# Shaping a minibinder for a bacterial DUF3837 protein

The target is a bacterial DUF3837 domain-containing protein.

Target sequence: MAVQDDHMIRNIQDVGRLIAKLLLHEQQPNYKLPEKEADYTEADRLFATIMKLAEEGKINEAENELYMGMVEDDVDYLELALTFYLYLNDMDGDFLDDNGYSREEVLEGMKDLASDWGVTGLEAF

Starting binder: PSERERARLIRIARRSERKARRQKARLVEKFEAGEIDEATFRRKVRKVIDWFERHMAWIAERLAQ

The two are predicted to dock like this:
């Protein structure tokens, strides 16, 4: 339903802001690539890869690459992951569904990410 | 694969099962409510199965390395 989707969109935004405040000391995640590809780090290459896959509608593949490439004690990877999930949250719900995903899975992914980084208490979201 | 990589792949596999089960359940609910016809239901369920099989093959390939 459209009302349920609107509530979940906001809920995901709130979770993203909460994680960013607690773990990144930022108001909002905002991962950005360098202008030159020659300056890319491993994290930059991962971010570029998952964003390209998501743009192509290969959303589950993008999420899998994120999970395999994640560096658990590097906040740059946390920030790129949060930026990725918030990007997915900006997508239309029908587009997510047509590509074997859903908005519920965005929320689930963010909760799993938070849990991996030691944040608890998000079960209510 | 390393121990860490194997654990990540297993978690992905479990998550993929939950996703497929959830998507099928939603399609069944829509079909029973009359929101989609049988042809649409069959086509969308086939898409879920196809995606799930590709995903599991990807996982199996990485576990075999």
């Amino acid at each position: 339903m459209a009302v349920q989707d609107d509530h979940m969109i906001r809920n995901i935004q709130d979770v993203g802001r909460l994680i960013a405040k607690l773990l990144l000391h930022e108001q909002q995640p905002n991962y950005k690539l360098p202008e030159k590809e020659a300056d890319y780090t491993e994290a930059d290459r991962l971010f570029a890869t998952i964003m390209k896959l998501a743009e192509e509608g290969k959303i589950n593949e993008a999420e899998n690459e994120l999970y395999m490439g994640m560096v658990e004690d590097d906040v740059d990877y946390l920030e790129l992951a949060l930026t990725f999930y918030l990007y997915l949250n900006d997508m239309d719900g029908d587009f997510l569904d047509d590509n074997g995903y859903s908005r519920e899975e965005v929320l689930e992914g963010m909760k799993d990410l938070a849990s991996d980084w030691g944040v608890t208490g998000l079960e209510a979201f | 694969p390393s121990e860490r990589e194997r654990a990540r792949l297993i978690r992905i596999a479990r998550r993929s099962e939950r996703k497929a089960r959830r998507q099928k359940a939603r399609l069944v609910e829509k079909f029973e409510a009359g929101e989609i016809d049988e042809a649409t239901f069959r086509r969308k369920v086939r898409k879920v199965i196809d995606w799930f099989e590709r995903h599991m093959a990807w996982i199996a390939e990485r576990l075999a390395q």

Nothing here is measured in a lab: the structures and all changes in binding are a model's predictions.

## The first helix, near target E63 and E72

Q: Binder R15, in the first helix, packs against target E63, forms a salt bridge with it and hydrogen bonds to N64. What does R15P do?

A: It scores below the starting design, which remains the template, the best design so far on which each round builds. The model cannot place the variant reliably. Proline lacks a backbone NH and probably disturbs the helix.

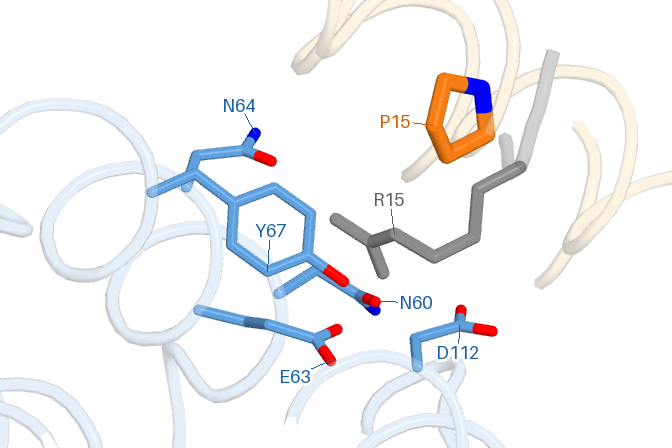
R15P beside target E63, N64 and Y67, with the old side chain gray, the new one orange and target residues blue. Only one of the repeated predictions is pictured each time, with dashes for its possible hydrogen bonds; only those that persist from model to model count as bonds in the text.

Q: Binder R8, earlier in that helix, rests on target Y67, hydrogen bonds to the backbone of M68 and M70, and pairs with E72. How does R8F fare?

A: The mutation is predicted to be harmless but no help, and the template stays. F8 lies against target M70 and E72 while other binder arginines rearrange their salt bridges, which may offset the lost bonds.

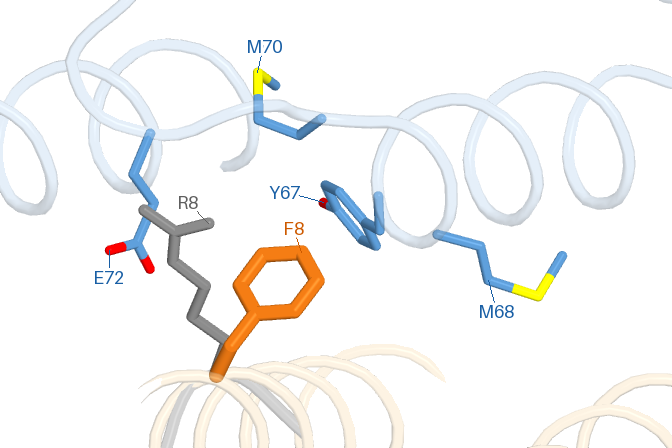
R8F near target Y67, M68, M70 and E72, with the old binder laid onto the new pose.

## Both helices along the target surface

Q: Binder K44, in the second helix, only grazes target D98. What happens with K44R?

A: Computed binding goes up, and K44R enters the template. R44 forms a salt bridge with target D98, packs against D97 and hydrogen bonds to its backbone. Arginine's longer reach and broader charged tip probably suit this acidic pair.

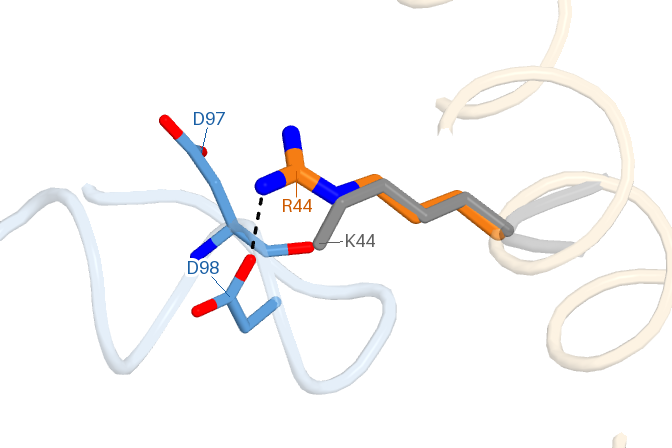
K44R beside target D97 and D98, with the old binder laid onto the new pose.

Q: Binder R15 now pairs with target E63 and D112 and leans on Y67. Binder H55, in the second helix, touches target N64 and M68. What comes of R15L+H55F?

A: Computed binding holds about level, and neither mutation is kept. L15 has no lasting partner, while F55 covers target N64, Y67 and M68. A loss and a gain may cancel, but this round cannot separate them.

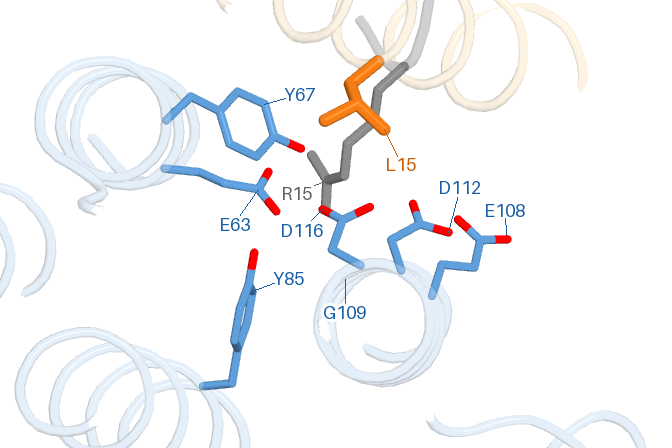
R15L among target residues including E63, Y67 and D112.

Q: Binder R22, two turns past R15, lies against target E108. What does R15S+R22Q do, altering this contact along with the salt bridges to target E63 and D112?

A: The pair scores far below the template, with no dependable pose. Removing two positive charges opposite an acidic surface is a plausible cause, though neither mutation can be blamed alone.

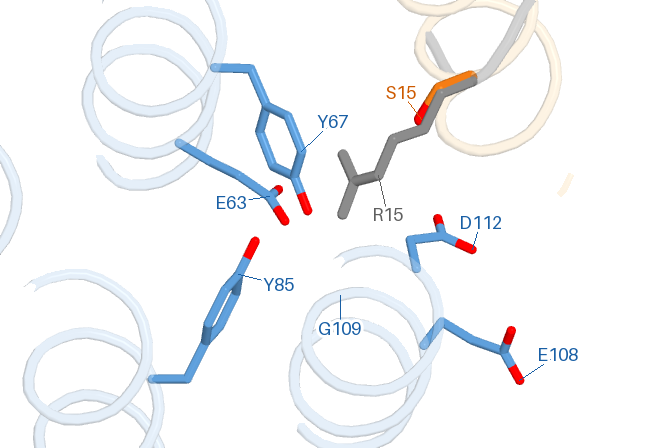
R15S near target E63, Y67 and D112, with the variant laid onto the earlier design's pose.

Q: Binder V48, in the second helix, just brushes target G100. How does V48A compare?

A: Computed binding goes down, so valine stays. A48 makes no consistent contact, and binder K47 loses its packing against target N99. Valine's bulk may help position its neighbours.

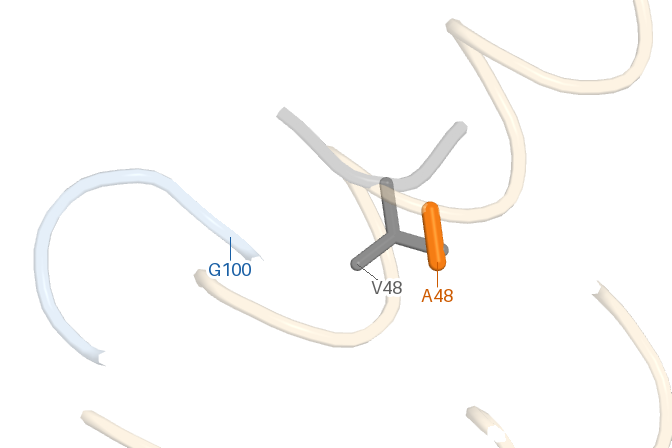
V48A beside target G100.

## The first helix and its acidic partners

Q: Binder K19, midway along the first helix, packs against target E63 and pairs with its charge. What is the effect of K19T?

A: It is predicted to be very harmful and is dropped. No convincing pose emerges. Threonine is short, uncharged and less at home in a helix, and any of these could contribute.

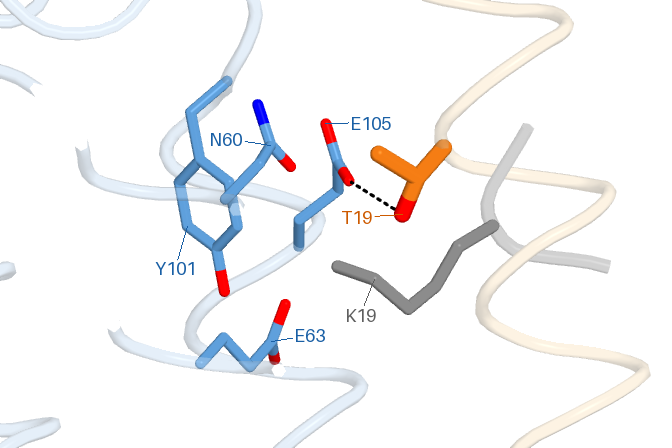
K19T with target N60, E63, Y101 and E105.

Q: Further along, binder R26 rests against target E104. What about R26Y?

A: The variant scores below the template, and its placement is uncertain. There are no new contacts to interpret, but an acidic neighbourhood may prefer a positive charge to a neutral ring.

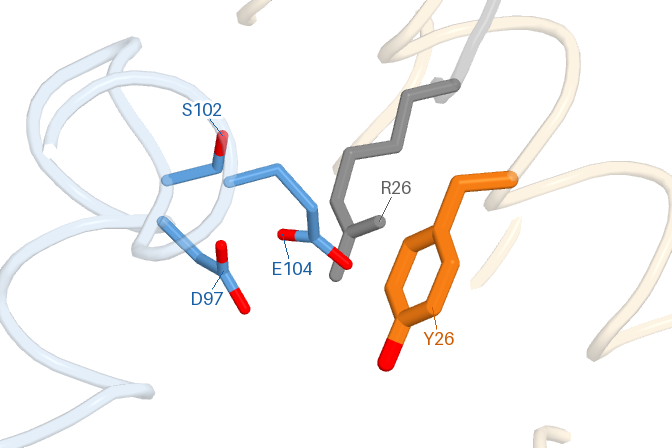
R26Y near target D97, S102 and E104.

Q: Binder K30, toward the end of the helix, forms a salt bridge with target D97. How does K30M do?

A: Computed binding falls, and lysine stays. The model finds no trustworthy pose. Methionine is similar to lysine in size, so the missing charge is the likely cause.

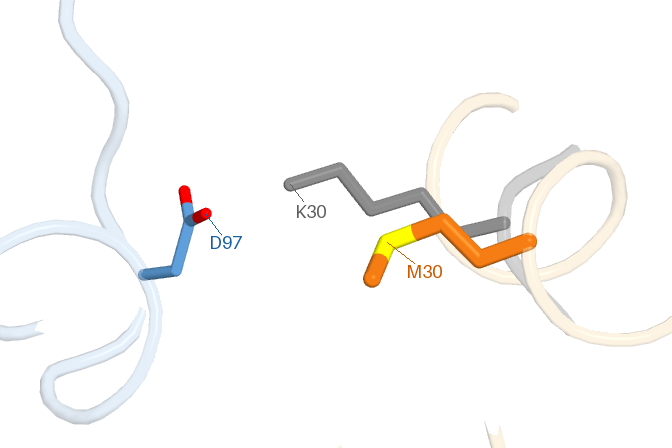
K30M beside target D97.

Q: Binder K19 still has its salt bridge to target E63. What does K19R change?

A: This design scores above the template and replaces it. R19 keeps the bridge to target E63, adds one to E108 and packs against E105. Arginine's forked tip seems able to serve acidic groups that lysine cannot reach together.

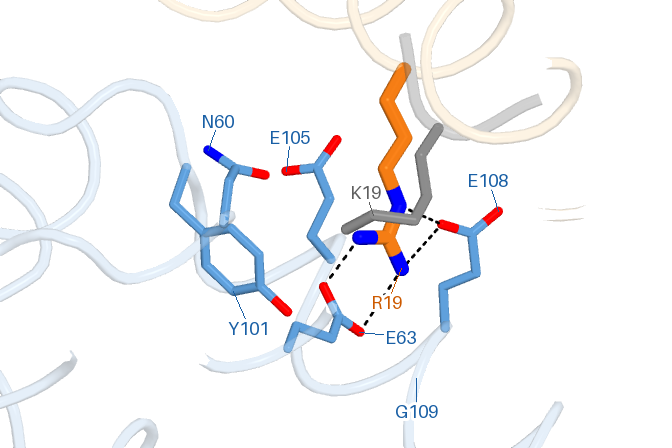
K19R among target residues including E63, E105 and E108.

Q: Binder R11, early in the helix, packs against and hydrogen bonds to target Y67, and pairs with D116. What follows from R11P?

A: The mutation is predicted to be harmful and is set aside. P11 holds no stable contact with the target. Both the lost interactions and strain in the helix may contribute.

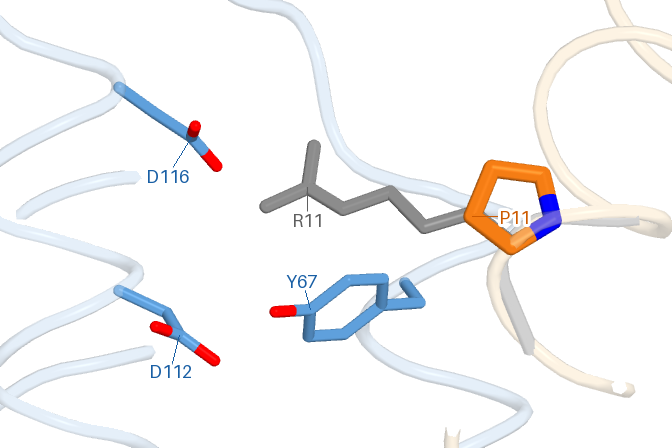
R11P with target Y67, D112 and D116.

## Around the target loop at G100

Q: Binder I12, in the first helix, sits on target N64, Y67 and M68, while binder R19 engages target E63, E105 and E108. How does I12Y+R19N fare?

A: Computed binding goes down, leaving the template unchanged. The pose shifts: Y12 packs against target E63 and Y67 and hydrogen bonds to N64, while N19 bonds to target S102, E105 and the G100 backbone. These bonds may not repay the lost salt bridges, but the bulkier tyrosine could also be responsible.

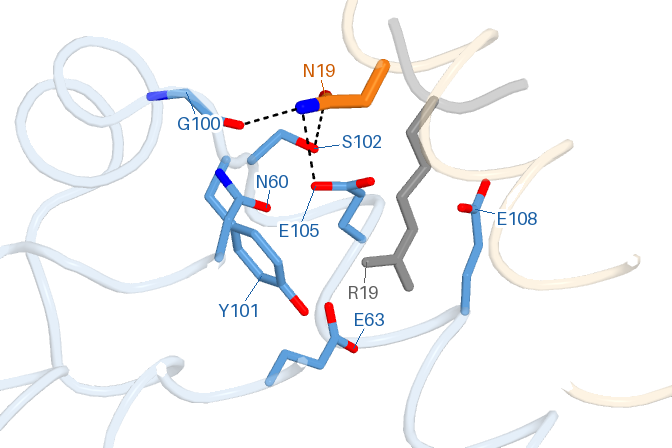
R19N near target E63, G100, Y101, S102 and E105.

Q: Binder Q23, a turn past R19, hydrogen bonds to the backbone of target G100 and touches E105. What does Q23Y do?

A: It scores below the template. Y23 bonds to the backbone of target D97 instead, and binder R44 loses contacts with target D94 and D97. The large ring may intrude on a site that R44 already uses.

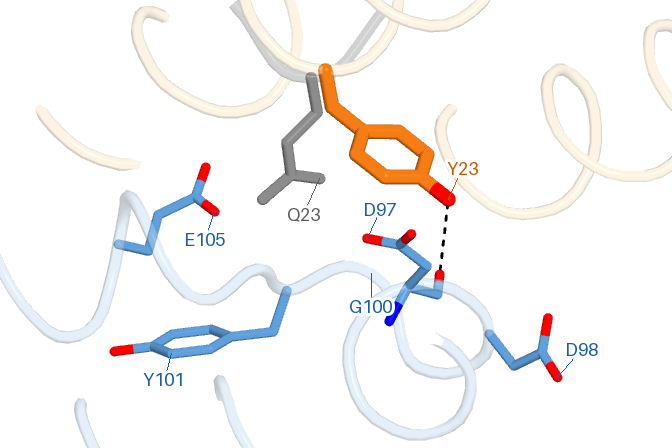
Q23Y with target D97, D98, G100, Y101 and E105.

Q: Binder R19 bridges target E63 and E108. What is the result of R19Y?

A: Computed binding drops steeply, so arginine stays. The variant cannot be placed with confidence. Size without positive charge or flexibility appears insufficient here.

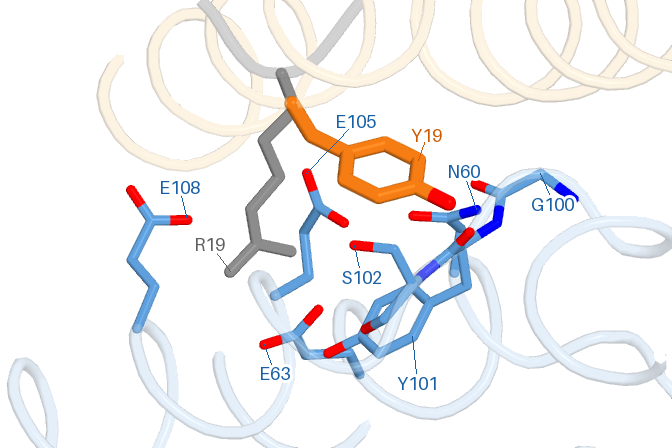
R19Y near target E63, E105 and E108, with the variant laid onto the earlier design's pose.

## Along the target helix from N60 to M68

Q: In the current template, binder H55 touches target N60 and hydrogen bonds to N64. What does H55F do by itself?

A: It scores far above the template and is carried forward. The binder shifts, and F55 packs against target N64, Y67 and M68. A nonpolar ring probably suits the tyrosine and methionine better than histidine does. The earlier, level result with H55F included R15L and lacked K19R, so context seems to matter.

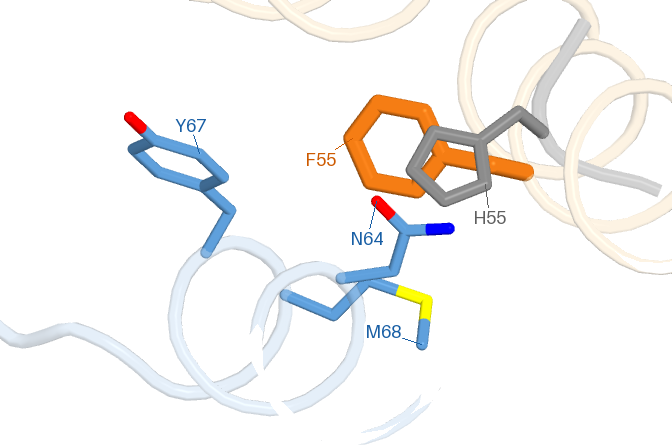
H55F with target N64, Y67 and M68, with the old binder laid onto the new pose.

Q: In this pose, binder R19 hydrogen bonds to target N60 and N64 and keeps its packing and salt bridge with E63. How does R19T compare?

A: It is predicted to be very harmful and is discarded. T19 reaches only target E105, through packing and a hydrogen bond. Every neutral replacement tried here has come with lower computed binding, which suggests a need for a long, positive side chain.

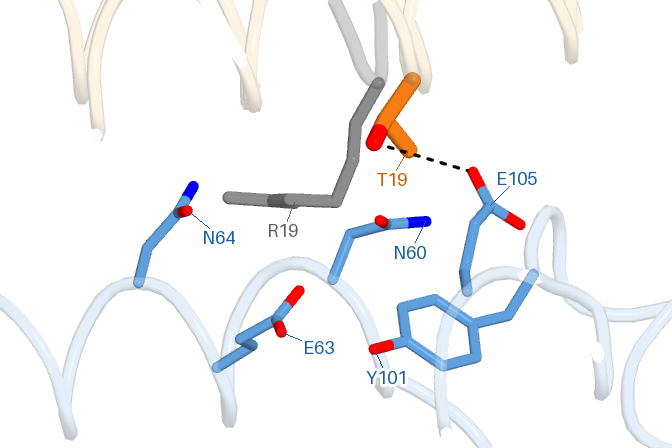
R19T beside target N60, E63, N64, Y101 and E105.

Q: Binder R8 now bonds to the backbone of target Y67, and packs against and pairs with E72. What happens with R8H?

A: Computed binding goes down, and arginine remains. H8 keeps the backbone bond but loses target E72. Phenylalanine, tolerated on an earlier template, still touched that glutamate, so contact there may matter more than charge alone.

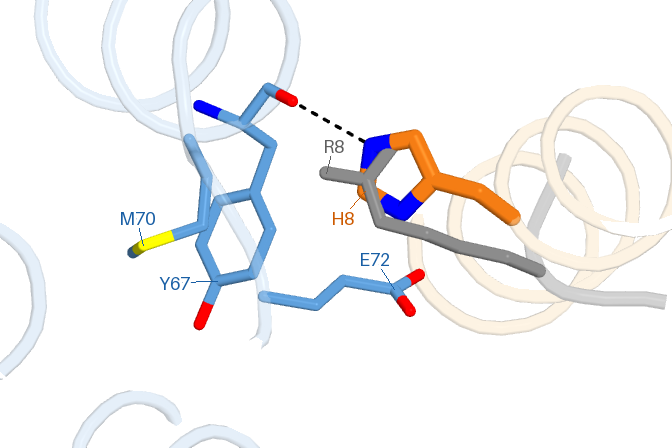
R8H near target Y67, M70 and E72.

Q: Binder R15 now pairs with target D112 and D116, and its neighbour S16 hardly meets target N64. What comes of R15L+S16A?

A: The pair is predicted to be helpful and joins the template. L15 packs against target Y67 and D112, while A16 has no lasting contact. Binder R8, L9 and I12 gain contacts with target M68, although R8 lets go of target E72. Better nonpolar packing and alanine's preference for helices may outweigh the lost salt bridges, but neither mutation is tested alone.

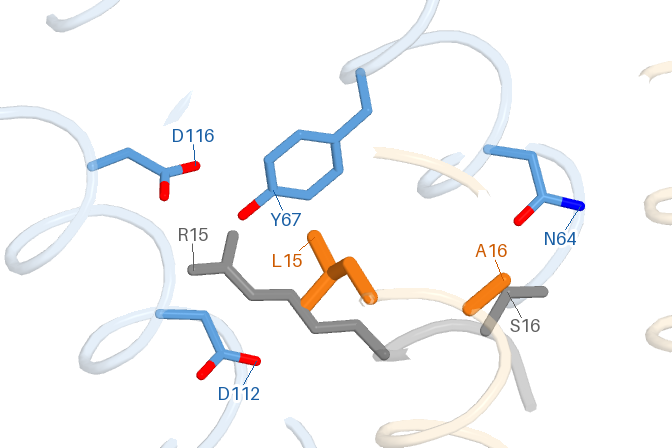
R15L+S16A with target N64, Y67, D112 and D116.

Q: Binder W51, in the second helix, hydrogen bonds to target N60 and lies across N60 and N64. What does W51E do?

A: The variant scores far below the template. E51 keeps a hydrogen bond to target N60 but loses the packing, and binder R19 and R44 also lose contacts. Trading a broad ring for a negative charge beside an acidic surface is the likely reason.

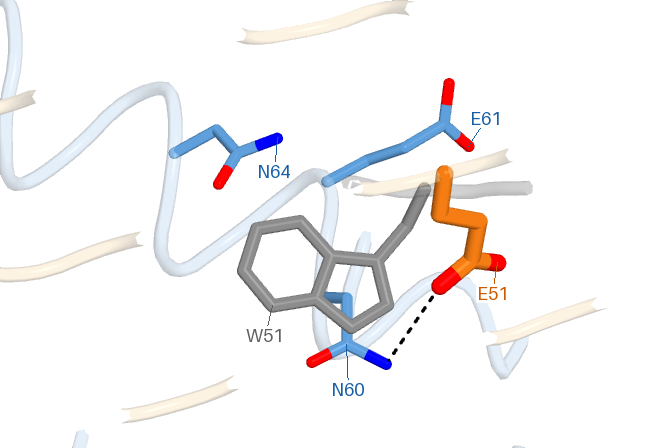
W51E beside target N60, E61 and N64.

## The whole interface

The best design carries R15L+S16A+K19R+K44R+H55F. It scores far above the start, and its interface is predicted with confidence.

Final binder: PSERERARLIRIARLAERRARRQKARLVEKFEAGEIDEATFRRRVRKVIDWFERFMAWIAERLAQ

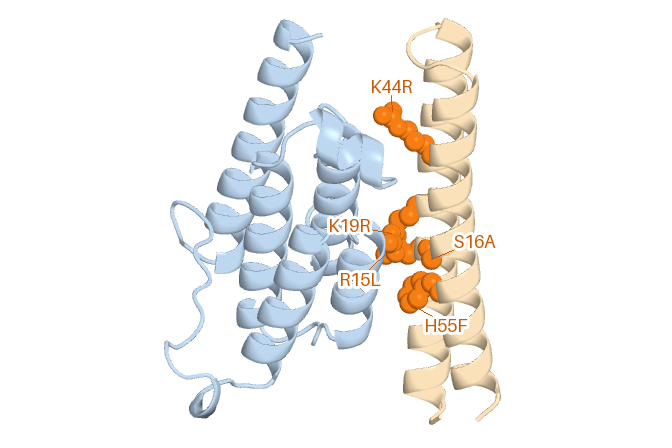
The final complex, with the target pale blue, the binder pale orange and side chains that differ from the start as orange spheres.

The predictions favor a binder that covers target Y67 and M68 with nonpolar side chains. Phenylalanine at binder position 55 has the clearest support, and the broad ring of W51 matters nearby, over target N60 and N64. Binder L9, I12, L15 and W58 complete the patch, though their individual contributions are untested, and L15 is favored as a pair with A16.

Around that patch, the predictions favor long, positive side chains facing the target's acids. Arginine outperforms lysine at binder position 19, opposite target E63, and at position 44, opposite target D97 and D98. Binder R26 and K30 are worth keeping, as are R8, which bonds to the target's backbone, and the smaller Q23 and V48.

The changes to avoid, by the same predictions, are neutral residues at position 19, glutamate at 51, tyrosine at 23 or 26, proline within the first helix, and replacing both R15 and R22 with neutral polar residues.